Interviewer: Take a small helical protein whose exposed face is crowded with acids, broken up by a few arginines and a small greasy patch. How does a binder satisfy that much charge without giving up the snug, water-excluding contact that also holds proteins together? The case here is an XRE family transcriptional regulator from an alphaproteobacterium, facing a nanobody. Both chains are numbered sequentially as shown.
Target sequence: MKLREQVGLNIRNLRNSRGLSQEQLALAADLDRSYISEIELAKNSASIDVLERIADALEVDPKELFNERG
Starting nanobody: QVQLVETGGGSVQAGDSLTLSCAASERIDSFFLMGWYRQVPGKEREPVAALNLETGSTNYADSVEGRFTISRDNAKNTMYLRMSSLKPEDTAVYYCAARSRDSSGRFERYWGQGTQVTVSS

Designer: One caution first: the structures and binding effects discussed here are all computed, and none has been measured. In the starting model, arginines in the binder's CDR3 do much of the charge work. R99 and R109 pair with the target's D56, R101 with its E52 and R106 with its D61. Between them, binder F107 packs on target E52, R53 and D56. At the other end, binder L33 in CDR1 packs on target D30, and N52 in CDR2 hydrogen-bonds to that same D30. The framework helps too: E44 packs on target R18, E46 hydrogen-bonds to Q24, P47 covers Q24, L27 and A28, and D62 pairs with R33.

Interviewer: The first trial is N52K+R99K+F107M. I'd like to ask whether that is bad news for the binding of the nanobody.

Designer: Yes, bad news: binding is predicted to be far worse, so the working design stays as it is. Yet the contacts look respectable. K52 swaps a hydrogen bond to target D30 for a salt bridge, K99 keeps its salt bridge with D56 and adds a hydrogen bond to the backbone of A28, and M107 touches the same residues F107 did. Nothing in those contacts explains the drop.

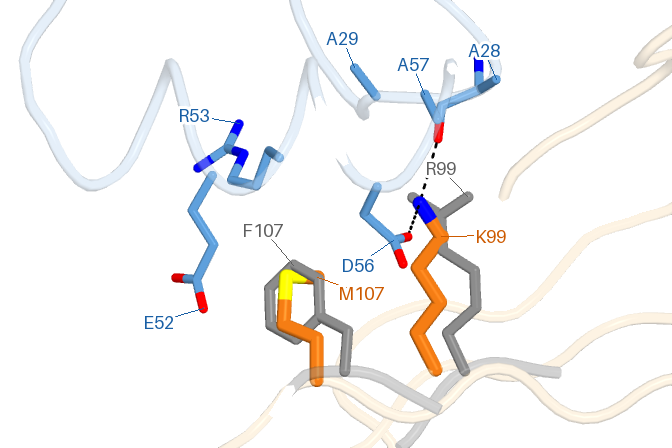
R99K and F107M in close-up, old side chains gray and new ones orange, with target residues including A28, E52, R53 and D56 in blue. Only one of the repeated predictions is pictured each time, with dashes for its possible hydrogen bonds; the text counts only contacts that most of the models share.

Interviewer: Next comes S57R+F107L+E108R. Following these mutations, how does the binder compare with the working design?

Designer: It is predicted to bind comparably, so nothing is carried forward. In CDR2, S57 has no steady contact, while R57 forms salt bridges with target D30 and D32. In CDR3, L107 still packs on E52 and D56 but loses R53, and position 108 makes no steady contact either way. Perhaps the new charge pairs offset the smaller side chain at 107, though the trial can't separate them.

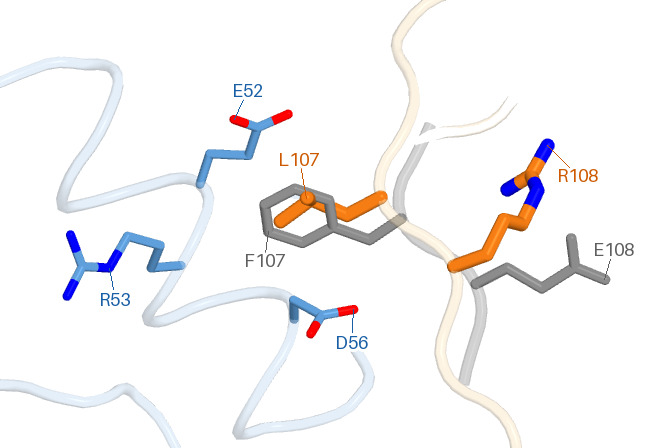
F107L and E108R in close-up, with target residues E52, R53 and D56.

Interviewer: Does L33R+N59E+R109N improve binding, or is it a liability?

Designer: A liability, and a large one by prediction; the working design stands. L33 packs on target D30, N59 in CDR2 only grazes L27 and D30, and R109 holds D56 by a salt bridge and a hydrogen bond to its backbone. The variant's model is too uncertain to read new contacts from. One likely cost is at 109, where neutral asparagine can't replace arginine's charge opposite D56.

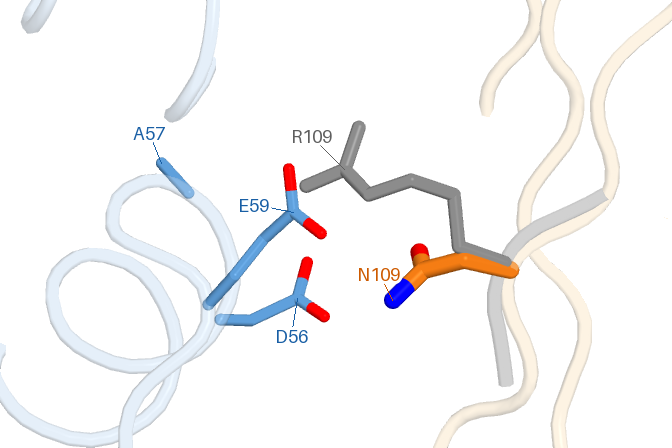
R109N in close-up, the variant laid onto the earlier design's pose, with target residues D56, A57 and E59.

Interviewer: Then N52G+R101L+F107W. Is complex formation with the target favoured or disfavoured?

Designer: Strongly disfavoured, according to the predictions, so all three mutations are dropped. N52 gives up its side chain and with it the hydrogen bond to target D30. R101, the CDR3 partner of E52, becomes an uncharged leucine, and F107 becomes a bulkier aromatic. No dependable arrangement emerges for the variant. The lost charge facing E52 is a plausible contributor, but the three changes arrive together.

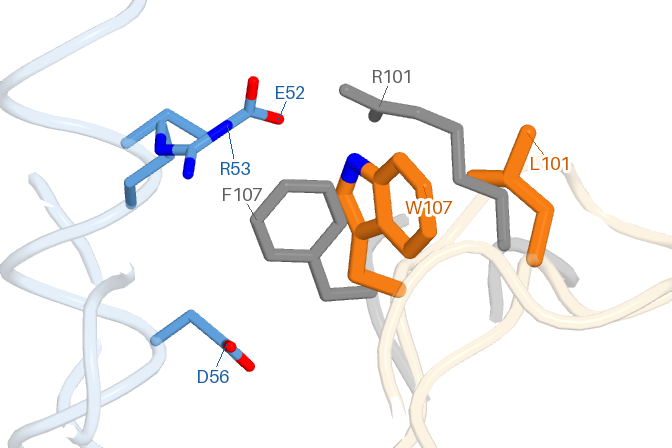
R101L and F107W in close-up, the variant laid onto the earlier design's pose, with target residues E52, R53 and D56.

Interviewer: May I ask whether N52P+R99K+F107S is bad news for binding?

Designer: It is; the predicted loss is large, and the working design is unchanged. Proline can't offer the side-chain amide that N52 has for target D30. Lysine at 99 keeps the positive charge facing D56, whereas serine at 107 is small and polar where phenylalanine covers E52, R53 and D56. I'd suspect that loss of greasy surface, but the modelled complex is too unsure to confirm it.

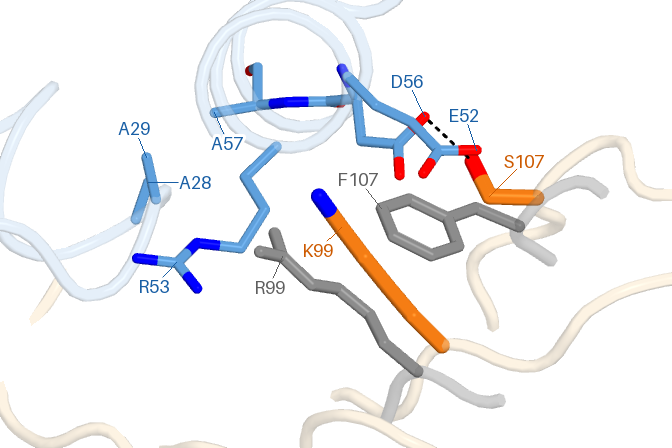
R99K and F107S in close-up, with target residues including A28, E52, R53 and D56.

Interviewer: Following L33F+N52W+R101I, how does the nanobody compare with the working design?

Designer: Much worse in predicted binding, so the working design remains. L33 and N52 both meet target D30, one by packing and the other by a hydrogen bond, and both become large aromatics. R101 loses the charge that pairs with E52. The replacement contacts can't be trusted here. Isoleucine's lack of charge opposite an acid is the simplest suspect, not a proven cause.

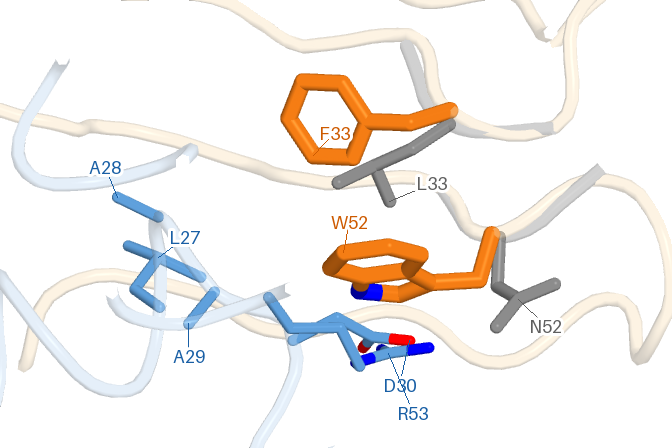
L33F and N52W in close-up, the variant laid onto the earlier design's pose, with target residues including L27, A28, D30 and R53.

Interviewer: Does L33I+N59W+F107Y improve binding, or is it a liability?

Designer: It's a liability, again a large one in the predictions, and none of it is kept. Two of these swaps are mild: isoleucine for leucine beside target D30, and tyrosine for phenylalanine over E52, R53 and D56. The third puts a big tryptophan where N59 only brushes L27 and D30. Without a settled model of the variant, the contacts don't say which one hurts.

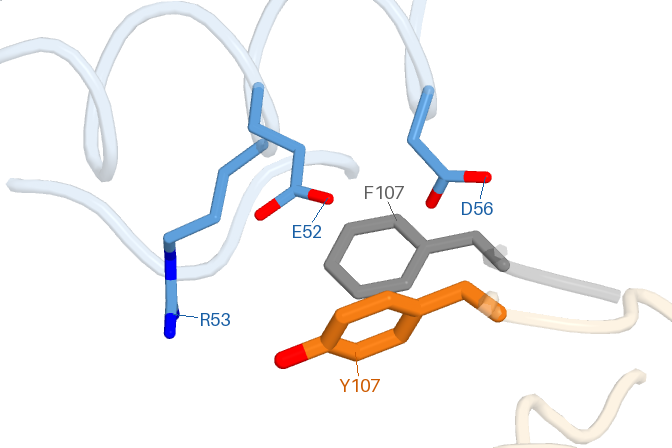
F107Y in close-up, the variant laid onto the earlier design's pose, with target residues E52, R53 and D56.

Interviewer: Now R106Q+F107L+R109I, all in CDR3. Is complex formation favoured or disfavoured?

Designer: Disfavoured, with a large predicted loss; the working design holds. R106 pairs with target D61 and R109 with D56, and both become uncharged. F107L also appears in the S57R trial, which is predicted to come out level, so leucine alone is a less likely culprit. Losing two positive charges on an acidic surface is the better guess, though the variant's own contacts stay unresolved.

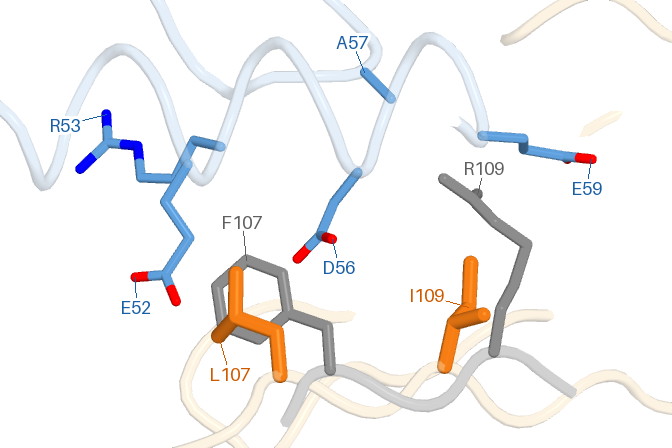
F107L and R109I in close-up, with target residues E52, R53, D56, A57 and E59.

Interviewer: I'd like to know whether L33E+R99V+F107K is bad news for binding.

Designer: Yes, and by a wide margin in the predictions, so the working design carries on. L33 packs on target D30; glutamate there brings a negative charge towards another. R99 loses its charge opposite D56, and F107, which lies over E52, R53 and D56, becomes a lysine. The prediction gives no firm placement for the variant. Charge repulsion at 33 is a reasonable inference for part of the loss.

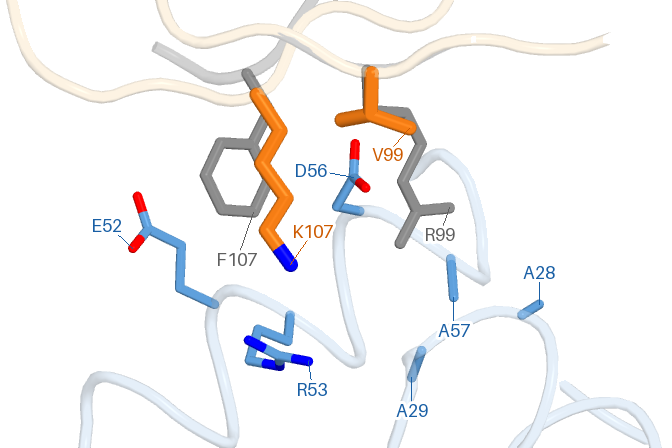
R99V and F107K in close-up, the variant laid onto the earlier design's pose, with target residues including A28, E52, R53 and D56.

Interviewer: Following N52K+R99P+F107W, how does the binder compare with the working design?

Designer: Its binding is predicted to be far weaker, and the mutations are set aside. Lysine replaces the asparagine that hydrogen-bonds to target D30, proline removes R99's salt bridge with D56, and tryptophan takes over from F107 above E52, R53 and D56. What replaces those contacts isn't clear. The missing charge at 99 may matter, but nothing here isolates it.

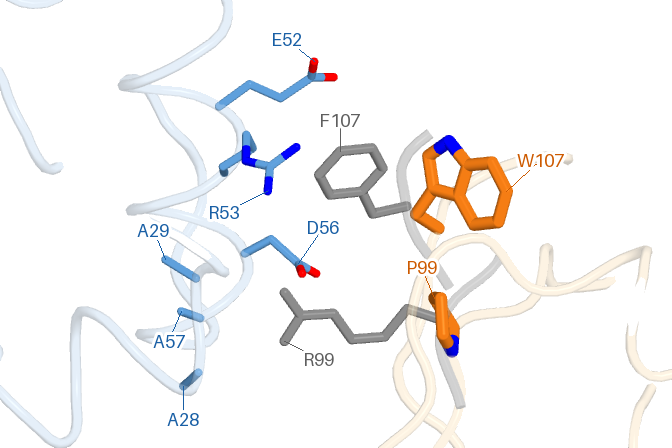
R99P and F107W in close-up, the variant laid onto the earlier design's pose, with target residues including A28, E52, R53 and D56.

Interviewer: Does F32D+S57R+F107L improve binding, or is it a liability?

Designer: It improves binding, and by a large predicted margin. D32, R57 and L107 all enter the working design. L107 keeps the packing on target E52, R53 and D56. R109 keeps its salt bridge with D56 but moves its hydrogen bond to the backbone of A28, W111 gains a hydrogen bond to E59, and R99 loses its salt bridge with D56. Positions 32 and 57 make no steady contact. S57R+F107L also sits in the earlier level trial, so F32D may contribute, but the contacts don't show how.

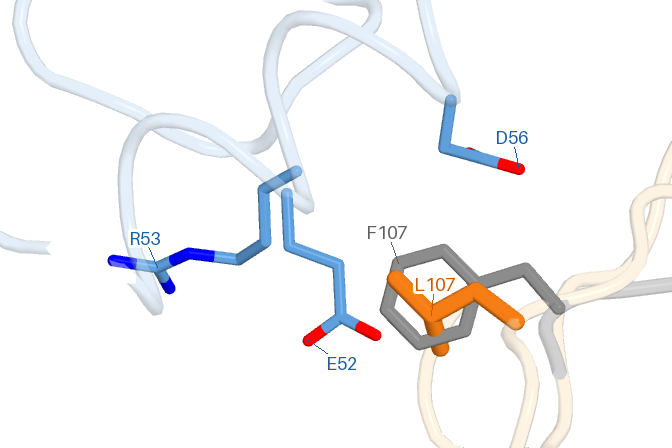
F107L in close-up, with target residues E52, R53 and D56.

Interviewer: On that new working design, is complex formation favoured or disfavoured by L33I+N52L+R101N?

Designer: Disfavoured, and heavily so in the predictions; the working design keeps L33, N52 and R101. Leucine at 52 can't hydrogen-bond to target D30 through its side chain, and asparagine at 101 has no charge to pair with E52. L33I is a subtle change of shape beside D30. The variant can't be placed reliably, so losing polar and charged partners is only the likeliest reading.

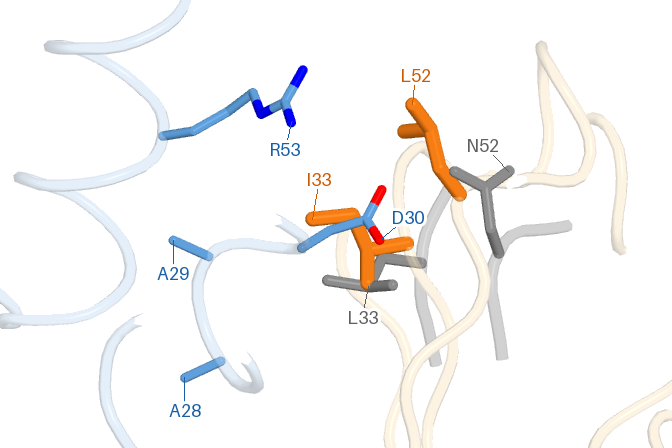
L33I and N52L in close-up, with target residues A28, A29, D30 and R53.

Interviewer: Would L33H+N52Y+R109H be bad news for binding?

Designer: It would: a large loss is predicted, and the working design is untouched. L33 and N52 both meet target D30, while R109 hydrogen-bonds to the backbone of A28 and pairs with D56. Histidine is mostly uncharged near neutral pH, so it is probably a weaker partner for D56 than arginine. The new contacts are too uncertain to test that idea.

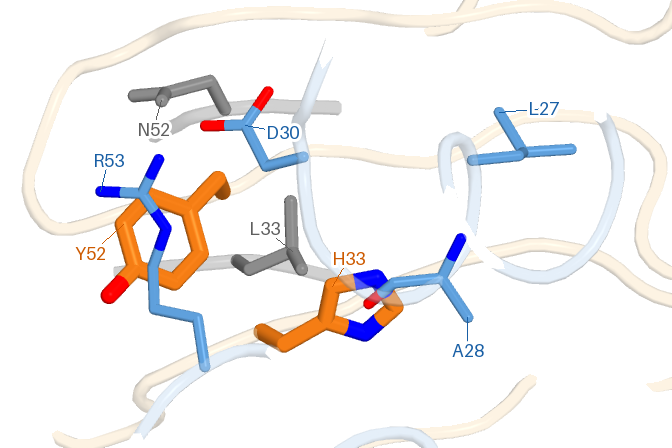
L33H and N52Y in close-up, with target residues L27, A28, D30 and R53.

Interviewer: Following R99L+R101L+G105E, how does the nanobody compare with the working design?

Designer: It is predicted to bind far worse, so nothing changes. R99 packs on target R53 and D56, R101 pairs with E52, and G105 only skims E52. The trio removes two positive charges and adds a negative one near an acid. That shift in charge plausibly works against this site, although no convincing bound model shows where the new side chains go.

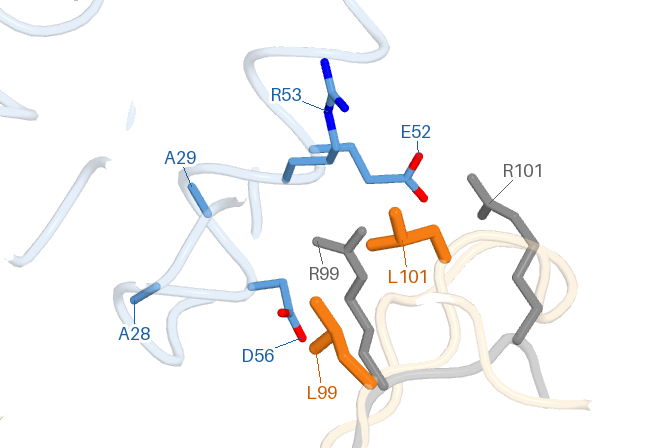
R99L and R101L in close-up, the variant laid onto the earlier design's pose, with target residues A28, A29, E52, R53 and D56.

Interviewer: Does N52D+G105A+L107R improve binding, or is it a liability?

Designer: A liability, with another large predicted drop; the working design stays. Aspartate at 52 is nearly the size of asparagine but negatively charged, and it would face target D30. G105A is a small change near E52, and L107R trades a greasy side chain over E52, R53 and D56 for a charged one. Like charges at 52 are a fair suspicion, yet the model is too vague to settle it.

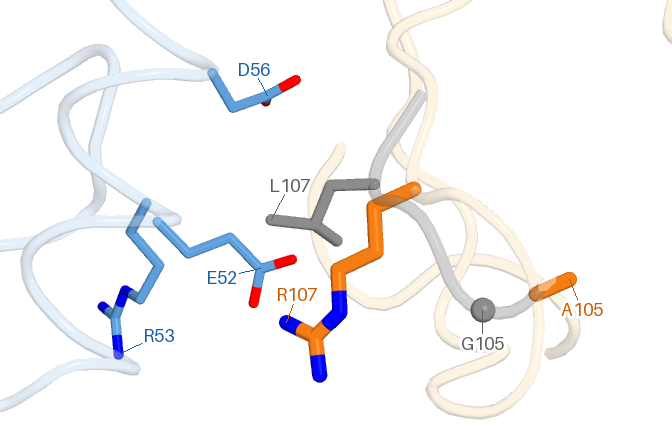
G105A and L107R in close-up, with target residues E52, R53 and D56.

Interviewer: Is complex formation favoured or disfavoured by N59D+G105E+R106H?

Designer: Strongly disfavoured, by prediction, and the working design is kept. Here the new contacts can be read, and the whole binder shifts. D59 now packs on target E23, acid against acid. H106 loses R106's salt bridge with D61, and E105 has no steady contact. Elsewhere, Y37 leaves A28 and D62 loses its salt bridge with R33. The lost charge pairs fit the poorer prediction, without saying which mutation starts the shift.

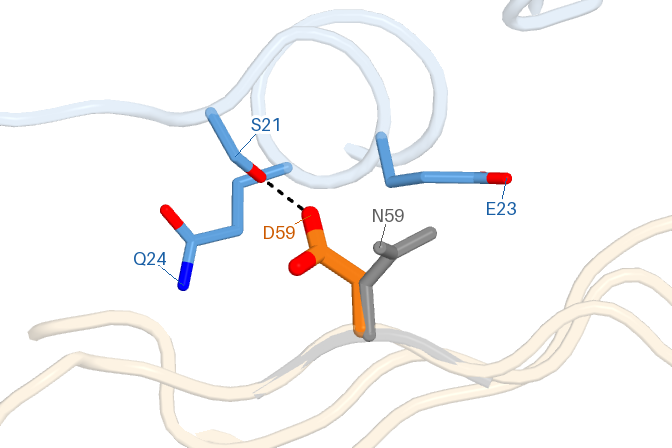
N59D in close-up, the old binder laid onto the new pose, with target residues S21, E23 and Q24.

Interviewer: I'd ask the same of N52P+G105S+L107E: is it bad news for binding?

Designer: Yes, the predicted loss is large and the working design survives intact. Proline again removes the side chain that hydrogen-bonds to target D30, and serine replaces the glycine near E52. Glutamate at 107 puts a negative charge where leucine packs against E52, R53 and D56. With two acids there, repulsion is a sensible inference, though the variant's contacts can't be read with confidence.

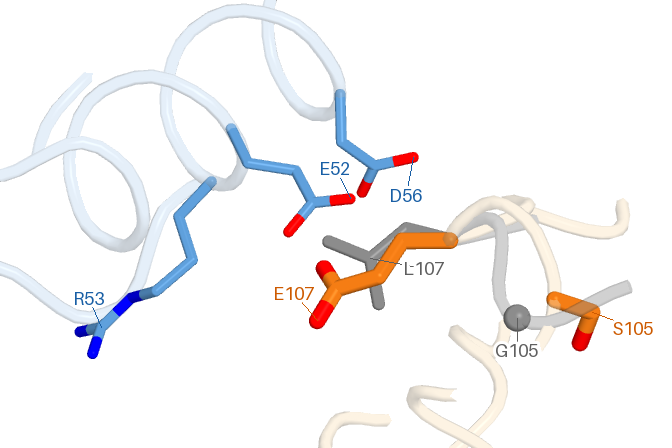
G105S and L107E in close-up, with target residues E52, R53 and D56.

Interviewer: Following D29S+L53I+E108R, how does the binder compare with the working design?

Designer: It is predicted to bind better, a plain gain though not a huge one, so S29, I53 and R108 join the working design. Positions 29 and 53 make no steady contact before or after. Position 108 grazes target D56 both ways, but its charge flips from negative to positive. A friendlier charge near D56 could help; the contacts themselves hardly change.

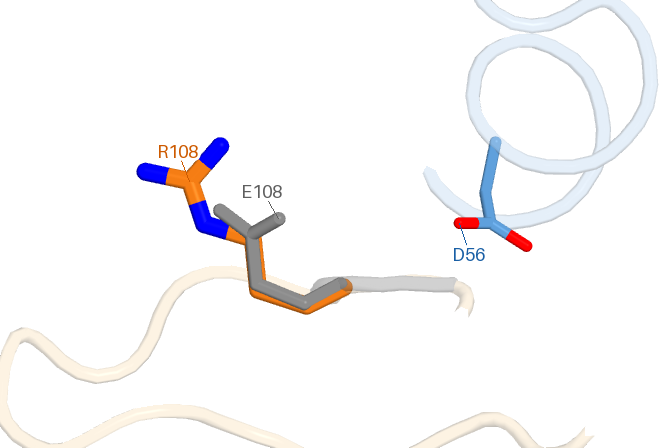
E108R in close-up, with target residue D56.

Interviewer: Does L33F+N52G+R108E improve binding, or is it a liability?

Designer: A liability, with a large predicted loss, so the working design keeps L33, N52 and R108. F33 still packs on target D30, but G52 only grazes it, without N52's hydrogen bond. E108 restores the acid near D56. Salt bridges from R57 to D30 and from R99 to D56 appear, and they don't rescue the prediction. The lost hydrogen bond and the reversed charge are both candidates.

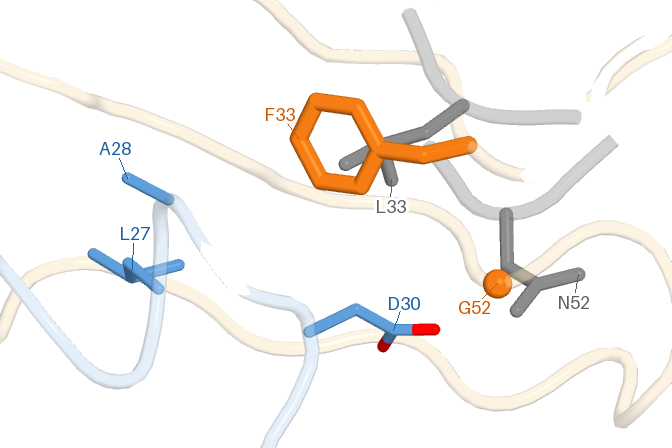
L33F and N52G in close-up, with target residues L27, A28 and D30.

Interviewer: That was the last trial. Which design finishes best?

Designer: The one carrying D29S+F32D+L53I+S57R+F107L+E108R, predicted to bind far better than the start, with a confidently modelled interface.
Final nanobody: QVQLVETGGGSVQAGDSLTLSCAASERISSFDLMGWYRQVPGKEREPVAALNIETGRTNYADSVEGRFTISRDNAKNTMYLRMSSLKPEDTAVYYCAARSRDSSGRLRRYWGQGTQVTVSS

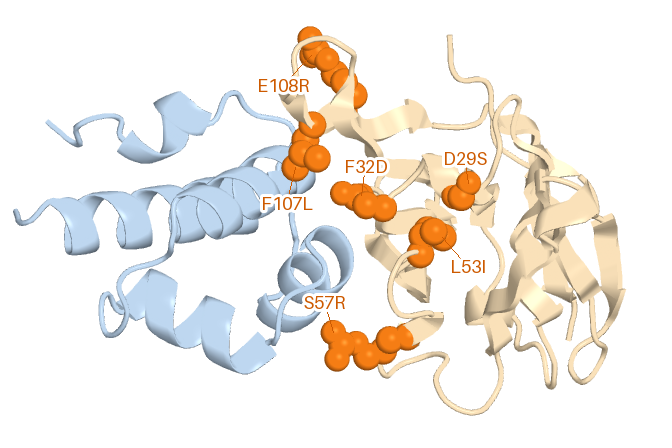
The whole final complex, target pale blue and binder pale orange, with the side chains that differ from the start as orange spheres.

Interviewer: So what does this target want from a binder?

Designer: The predictions favor positive charge in CDR3, set against the target's acids. R101 facing E52, R106 facing D61 and R109 facing D56 are worth keeping: every trial that replaces one is predicted to do far worse, always alongside other mutations. R99 belongs with them more loosely, since the final model has it packing on R53 and D56 without a salt bridge, and even the lysine swaps sit in losing trials.

Position 107 wants a greasy side chain over E52, R53 and D56. Leucine is the only replacement found in a level or winning trial; polar, charged and larger aromatic ones, and methionine, appear only in losing company. Near D30, the predictions favor leucine at 33 and asparagine at 52, as no substitute for either comes out ahead. Acids at 33, 52, 59, 105 or 107 look risky beside the target's own, and arginine at 108 looks the better bet than glutamate.

The framework contacts from E44, E46, P47 and D62 run through the final model too, but no trial mutates them, so their importance is presumed. And good-looking contacts aren't enough: the first trial keeps most of its own and is still predicted to fail, while F32D, D29S and L53I arrive with gains the contacts don't explain.